# Side-chain changes in a minibinder against a PadR family regulator

The target was a PadR family transcriptional regulator from a Gemmatimonadota bacterium, possibly a single domain of the full protein. Its binding site comprised a helix, neighbouring loops and strands, and combined several arginines with aromatic and aliphatic side chains.

Target sequence: MEKVGEFELLVLLAILRQEEEPYANRVREDLEENAGRRVTRGALYRTLDRLAKKGLLEWELEPSSVPERGGHPMRRLLVTEEGVAAASASREVLLRYFEALGPIGPA

Starting minibinder, 88 residues: SGELKRRVEEAIEEAERFIEENPGMPEEDRRILEDNIAHLKYFQKQVEEIEATAGGEPRGQELIEHYRNLLRQAIEEVKEVIEKVRAL

A model of the two together, with the target as the first chain:
Amino acid sequence: MEKVGEFELLVLLAILRQEEEPYANRVREDLEENAGRRVTRGALYRTLDRLAKKGLLEWELEPSSVPERGGHPMRRLLVTEEGVAAASASREVLLRYFEALGPIGPA
Amino acid sequence: SGELKRRVEEAIEEAERFIEENPGMPEEDRRILEDNIAHLKYFQKQVEEIEATAGGEPRGQELIEHYRNLLRQAIEEVKEVIEKVRAL
């Protein structure tokens, strides 16, 4: 099983959060809005390439929805079964270590 | 062709020079420029590796064009950040 770093884990999880439009631009927006991570396009695409090389992610190029305006193909992203397993393993380790923080604040 | 590679090299040099000449720029903008320098180098390396191993194949050409588009976007982002900082 491939190991994932903290940012790689966030990227895999951000992809899994996209229900209908698992595209890199939506992942970038999600990371900024929900994880407070301002991510350049280059950092994301390099990470996507690393995840794909590890077998944790697949992607295919799709035509832009507005090709007449010079739109570029988009990467449609899919987390593999191995990617889900790696993310789940990391989550379980982290949850165990988070116990040191004690109870989560008031609901 | 070598025109995009020349533009990549020029963007890297311009970004590096701008960082050196503007040590007081916002840290976020400096990081974006530094990230884009690294990404220009990475994407150009990908183009060159695919050209050497799969450049004669349709899938290889599709990947080359994908990375070339990422190079063009990175060049544009360098220009945008420099213009933003100059306007401050």

The target helix contributed Arg41, Gly42, Ala43, Tyr45, Arg46 and Asp49 to the site. Trp59, Leu61 and Arg75 lay in strands, and Arg37, Arg38, Thr40 and His72 in loops. The binder faced this surface with its second and third helices.

All structures and binding effects were predicted by computation, and none was measured. Each design was built from, and compared with, the best one so far, called the working design.

## 1. F43M and L63V

Binder Phe43, in helix 2, rested against target Gly42 and Tyr45, while binder Leu63, in helix 3, lay against target Trp59. Together, F43M and L63V were predicted to destabilize the complex and were discarded. The binder could not be placed reliably. Losing an aromatic ring and shortening an aliphatic side chain may have loosened the packing, but the two effects could not be separated.

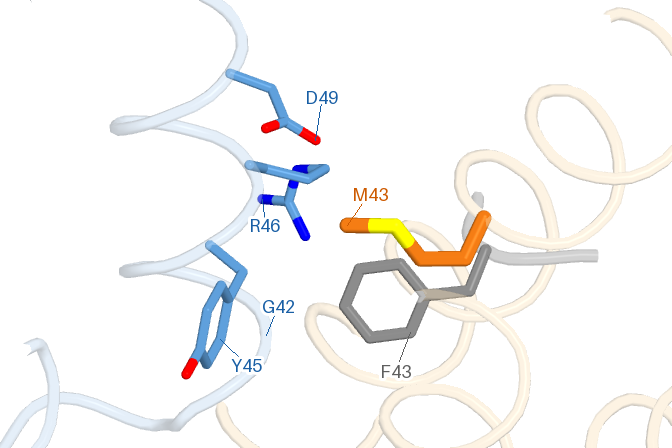
F43M is shown with target Gly42, Tyr45, Arg46 and Asp49, with the old side chain gray, the new one orange and target residues blue. Here and below, any dashes link polar atoms that lie close in one sampled model; the text goes by what most predictions agree on, which may be fewer bonds.

## 2. H66Y

H66Y replaced a helix 3 histidine that touched target Tyr45 and Leu61 and hydrogen-bonded to target Arg75. Predicted affinity decreased sharply, so His66 stayed. No dependable binding arrangement emerged. The larger tyrosine ring probably could not fit among these neighbours while reproducing the histidine's hydrogen bond.

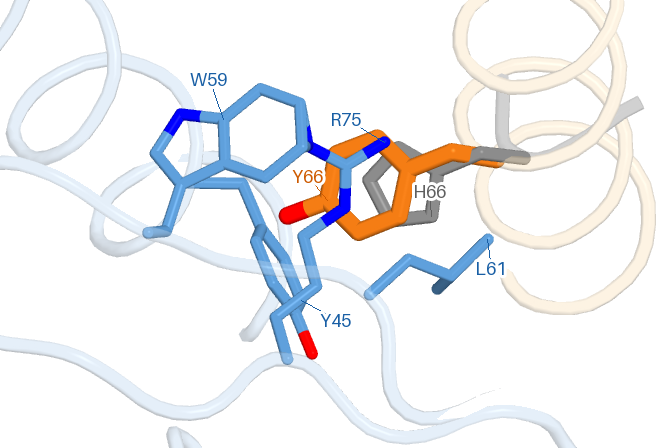
H66Y is shown among target Tyr45, Trp59, Leu61 and Arg75.

## 3. D35T and H66M

D35T altered a helix 2 aspartate that only grazed target Thr40, and H66M replaced the histidine beside target Tyr45, Leu61 and Arg75. This design came out far behind in the prediction and was dropped. Its position on the target was uncertain. Methionine lacks both the ring and the hydrogen-bonding nitrogens of histidine, which suggested a specific need for His66, as design 2 had, although D35T may have contributed.

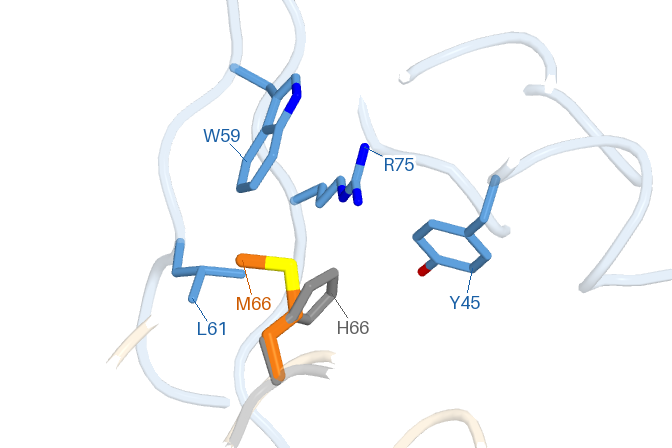
H66M is overlaid on the working design's pose, near target Tyr45, Trp59, Leu61 and Arg75.

## 4. E57T and N69F

Binder Glu57 sat in a loop without lasting target contact, and Asn69, in helix 3, hydrogen-bonded to target His72. The combination of E57T and N69F was predicted to stabilize the complex and became the working design.

Phe69 now lay against His72, while Thr57 remained unengaged. Binder Ile32 gained contact with target Arg38, binder Phe43 reached target Arg46, and binder Arg59 formed a salt bridge with target Glu60. The salt bridge from binder Glu28 to target Arg38 disappeared. A broad aromatic surface may have suited the histidine better than a small amide did, but neither change was tested alone.

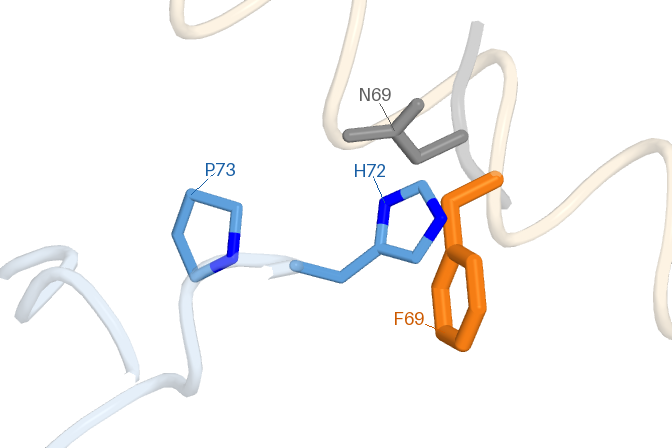
N69F is shown beside target His72 and Pro73.

## 5. R31V

R31V removed a helix 2 arginine that hydrogen-bonded to the backbone of target Arg38 but also sat near the positive charge of target Arg37. Predicted affinity decreased, and the arginine was retained. Val31 made no persistent target contact. The hydrogen bond from binder His39 to target Arg46 was lost, as was the salt bridge from binder Glu77 to target Arg41. The backbone bond apparently outweighed any repulsion between the arginines.

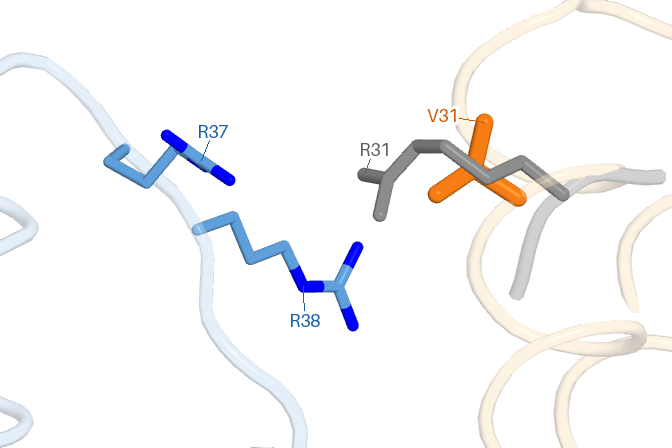
R31V is shown with target Arg37 and Arg38.

## 6. E77F

Binder Glu77, in helix 3, formed a salt bridge with target Arg41. E77F was predicted to destabilize the complex severely and was not kept. The model gave no reliable placement from which to read new contacts. A bulky, uncharged ring was probably a poor partner for this polar, positively charged part of the site.

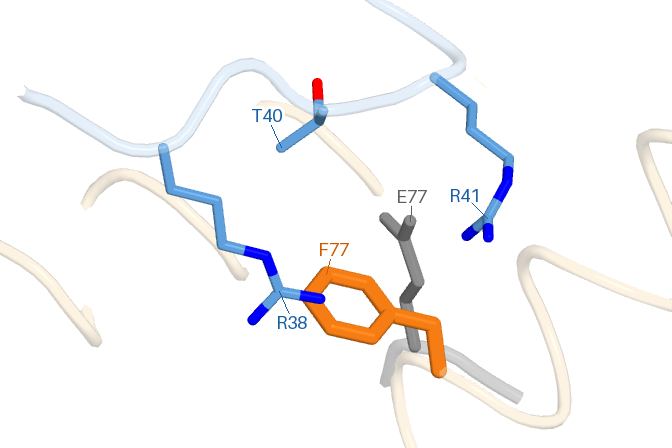
E77F is overlaid on the working design's pose, near target Arg38, Thr40 and Arg41.

## 7. F43W and Q73N

F43W enlarged the binder ring that covered target Gly42, Tyr45 and Arg46, while Q73N shortened a helix 3 side chain lying against target Arg41. The pair came out far behind in the prediction, leaving the working design unchanged. The bound arrangement was unresolved. Tryptophan may have crowded the target helix, or asparagine may have fallen short of Arg41, and the result did not distinguish these explanations.

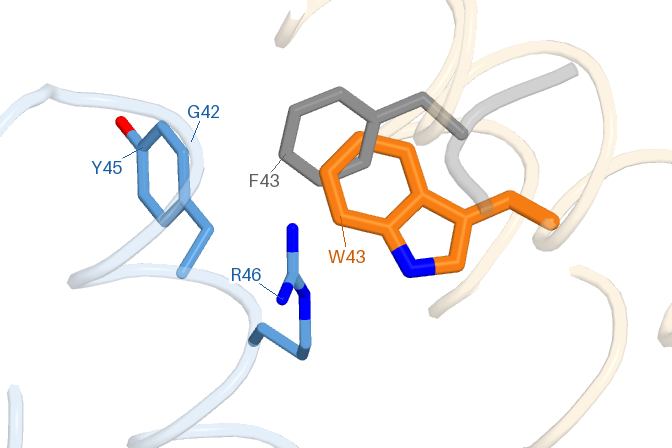
F43W is shown against target Gly42, Tyr45 and Arg46.

## 8. I32A

Binder Ile32, in helix 2, nestled against Arg38 and Thr40 of a target loop. With I32A, predicted affinity decreased greatly, and the change was rejected. The binder no longer had a well-defined position. Alanine's methyl group was probably too small to replace the nonpolar surface that isoleucine offered the loop.

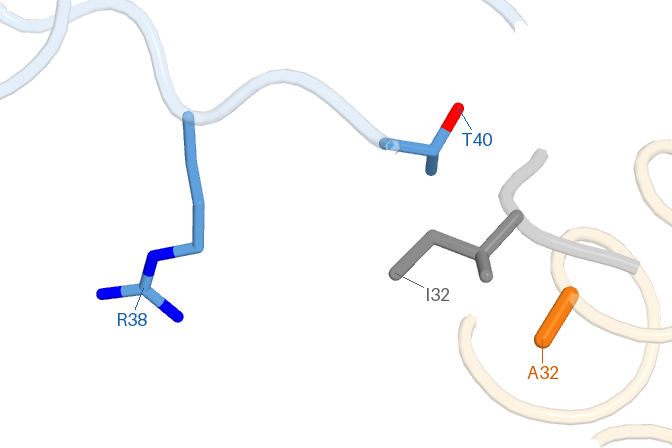
I32A is shown next to target Arg38 and Thr40.

## 9. D35E

D35E lengthened the helix 2 aspartate that made only marginal contact with target Thr40. Predicted affinity increased, and the change joined the working design. Glu35 formed a hydrogen bond to Thr40. Because the charge was unchanged, the likely benefit was reach, with an extra methylene bringing the carboxylate within bonding distance.

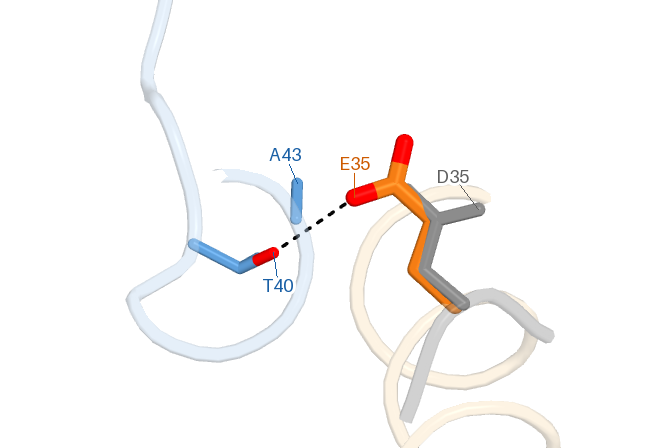
D35E is shown with target Thr40 and Ala43.

## 10. R31T

R31T put a small polar residue in place of the binder arginine that bonded to the backbone of target Arg38, close to target Arg37. The design came out behind in the prediction and was set aside. Thr31 did not engage the target consistently. Binder Ile32 lost contact with target Arg38 and Thr40, and binder Glu35 lost its hydrogen bond to Thr40. Like valine, threonine seemed too short to secure this loop, despite its hydroxyl.

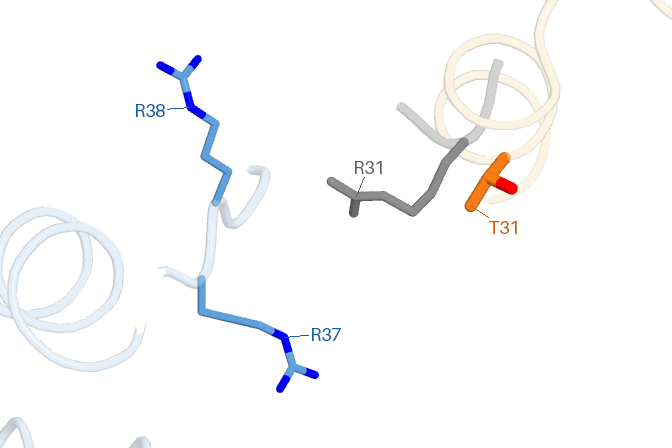
R31T is shown near target Arg37 and Arg38.

## 11. E77D

In the working design at this stage, binder Glu77 only brushed target Thr40 and Arg41. E77D, which kept the charge on a shorter side chain, was predicted to destabilize the complex strongly and was discarded. Asp77 nevertheless formed a salt bridge with Arg41, while the hydrogen bond between binder Glu35 and target Thr40 disappeared. Engaging the shorter acid may have disturbed neighbouring interactions, but the contacts did not explain so large a loss.

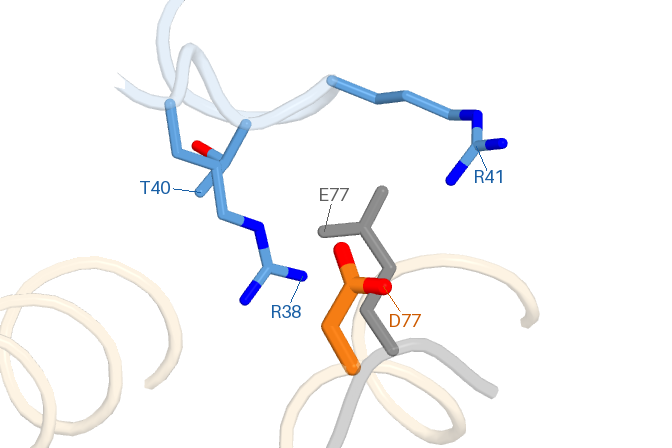
E77D is shown with target Arg38, Thr40 and Arg41.

## 12. R59P

Binder Arg59, near the start of helix 3, was by now in only slight contact with target Glu60. Predicted affinity decreased with R59P, so the arginine remained. Pro59 had no stable target contact, although binder Gln73 gained a hydrogen bond to target Arg41. Proline may have constrained the backbone unfavorably or removed a weak attraction to Glu60.

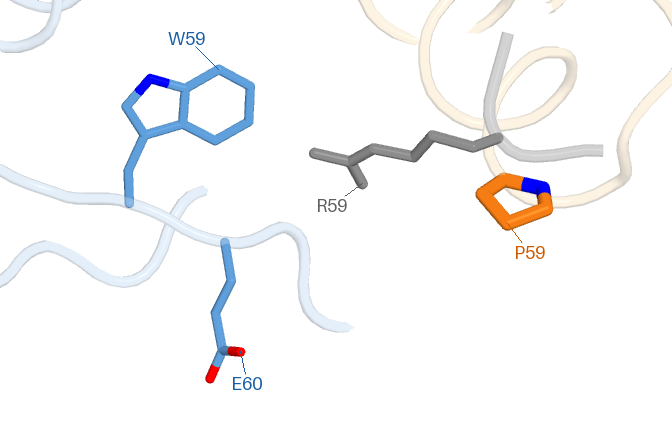
R59P in the binder is shown beside target Trp59 and Glu60.

## 13. Y67F

Y67F removed the hydroxyl from a helix 3 tyrosine that hydrogen-bonded to target Asp49 and Arg75. The change was predicted to destabilize the complex and was not adopted.

Phe67 lost regular contact with the target, and the binder shifted. Binder His39 lost its hydrogen bonds to target Thr40, Arg46 and the Ala43 backbone. New interactions linked binder Asp29, Glu35 and His66 to target Arg38, Thr40 and Asp49, respectively, but evidently did not compensate. The hydroxyl probably helped fix the binder's alignment.

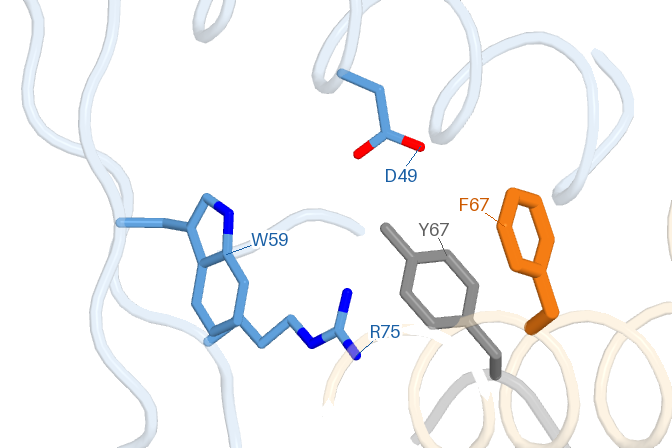
Y67F is shown among target Asp49, Trp59 and Arg75.

## 14. H39A

Binder His39, in helix 2, pressed against target Gly42, Ala43 and Arg46 and hydrogen-bonded to target Thr40, Arg46 and the Ala43 backbone. H39A came out ahead in the prediction and was carried forward.

Ala39 touched only Gly42, but binder Glu35 gained packing against target Thr40, and binder His66 against target Trp59. A small side chain may have let the helices settle together more comfortably. The histidine's hydrogen bonds may also have failed to repay the cost of removing water from its polar ring.

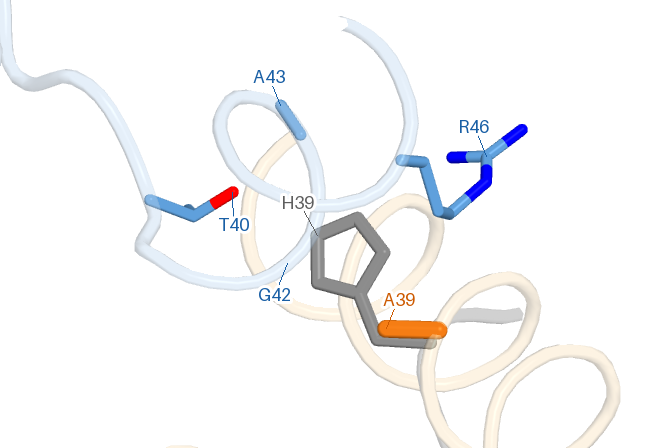
H39A is shown with target Thr40, Gly42, Ala43 and Arg46.

## 15. E51A

E51A replaced a helix 2 glutamate that had no sustained target contact. Predicted affinity was essentially unchanged, and the working design kept Glu51. Ala51 was likewise unengaged, while binder Glu77 switched its salt bridge from target Arg41 to Arg38. The neutral result was consistent with a position outside the interface.

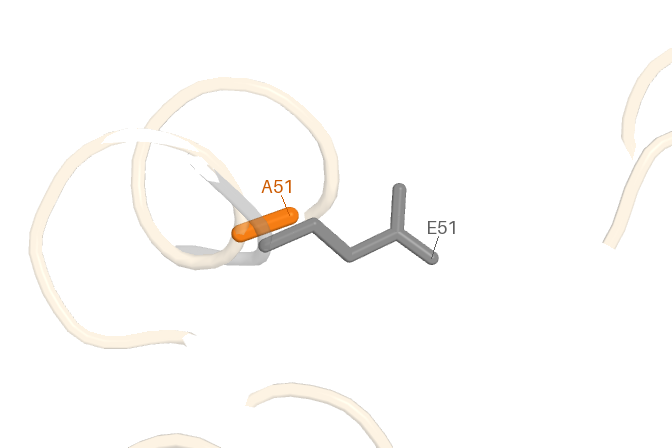
E51A is shown with no target residue close enough to be drawn.

## 16. L70V

Binder Leu70, in helix 3, leaned on the ring of target Tyr45. L70V came out far behind in the prediction, and leucine was retained.

Val70 still touched Tyr45, but the binder moved. Binder Phe43 left target Gly42, binder His66 left target Leu61, and binder Tyr67 lost its hydrogen bond to target Arg75. Phe43 and Tyr67 gained packing against target Asp49, and binder Gln46 bonded to target Lys53. Keeping the shorter, beta-branched valine against Tyr45 may have pulled the rest of the interface out of alignment.

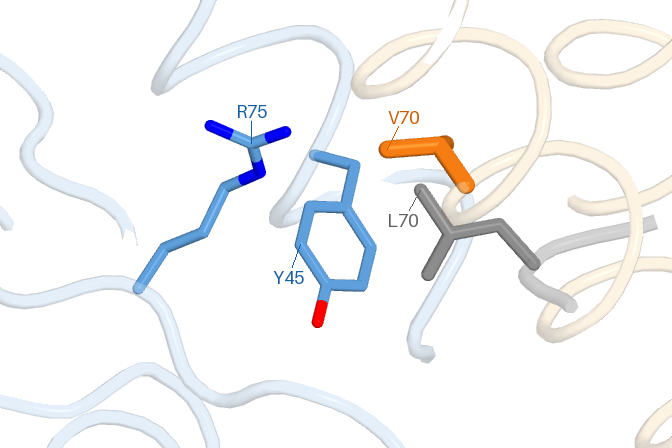
L70V is shown with target Tyr45 and Arg75.

## 17. E62Q and A74S

E62Q and A74S both altered helix 3, where Glu62 lay against target Leu61 and Ala74 made no lasting target contact. The design came out about level in the prediction, and neither change was kept. Gln62 preserved the Leu61 contact, Ser74 remained unengaged, and binder Glu77 exchanged target Arg41 for Arg38 as its salt-bridge partner. Packing at position 62 may have depended more on shape than on charge, although offsetting effects could not be excluded.

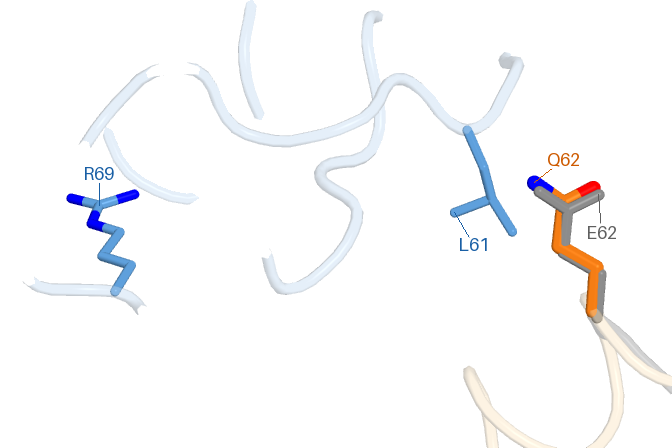
E62Q is shown near target Leu61 and Arg69.

## The final design and the target's preferences

The best design overall was design 14, which carried D35E, H39A, E57T and N69F. It came out far ahead of the starting binder in the prediction, and its interface was modelled with confidence.

Final sequence: SGELKRRVEEAIEEAERFIEENPGMPEEDRRILEENIAALKYFQKQVEEIEATAGGTPRGQELIEHYRFLLRQAIEEVKEVIEKVRAL

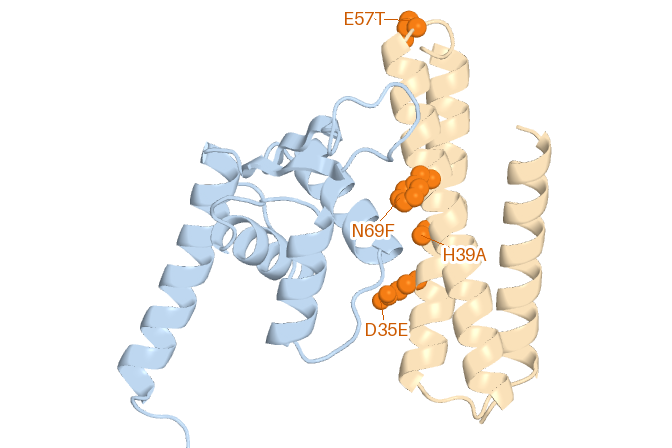
The final complex is shown with the target pale blue, the binder pale orange and the side chains that differ from the start as orange spheres.

On binder helix 2, the predictions favored side chains long enough to engage the target loop: Arg31 at the Arg38 backbone, Ile32 against Arg38 and Thr40, and Glu35 bonded to Thr40. Opposite target Gly42, they preferred a small alanine at position 39 to histidine. Binder Phe43 covered the target helix, and binder Tyr42, which was never varied, bonded to target Asp49.

On helix 3, they favored His66 and Tyr67 as hydrogen-bonding rings near target Arg75, Leu70 against target Tyr45, and glutamate at position 77 near target Arg41. Binder Leu63, Phe69 and Gln73 packed against target Trp59, His72 and Arg41, respectively, although support for these residues, as for Phe43, came only from paired changes.

The predictions disfavored shorter side chains at binder positions 31, 32, 70 and 77, tyrosine at 66, phenylalanine at 77, proline at 59 and loss of the Tyr67 hydroxyl. Overall, they appeared to reward side-chain lengths that kept both helices seated, even where that meant giving up hydrogen bonds.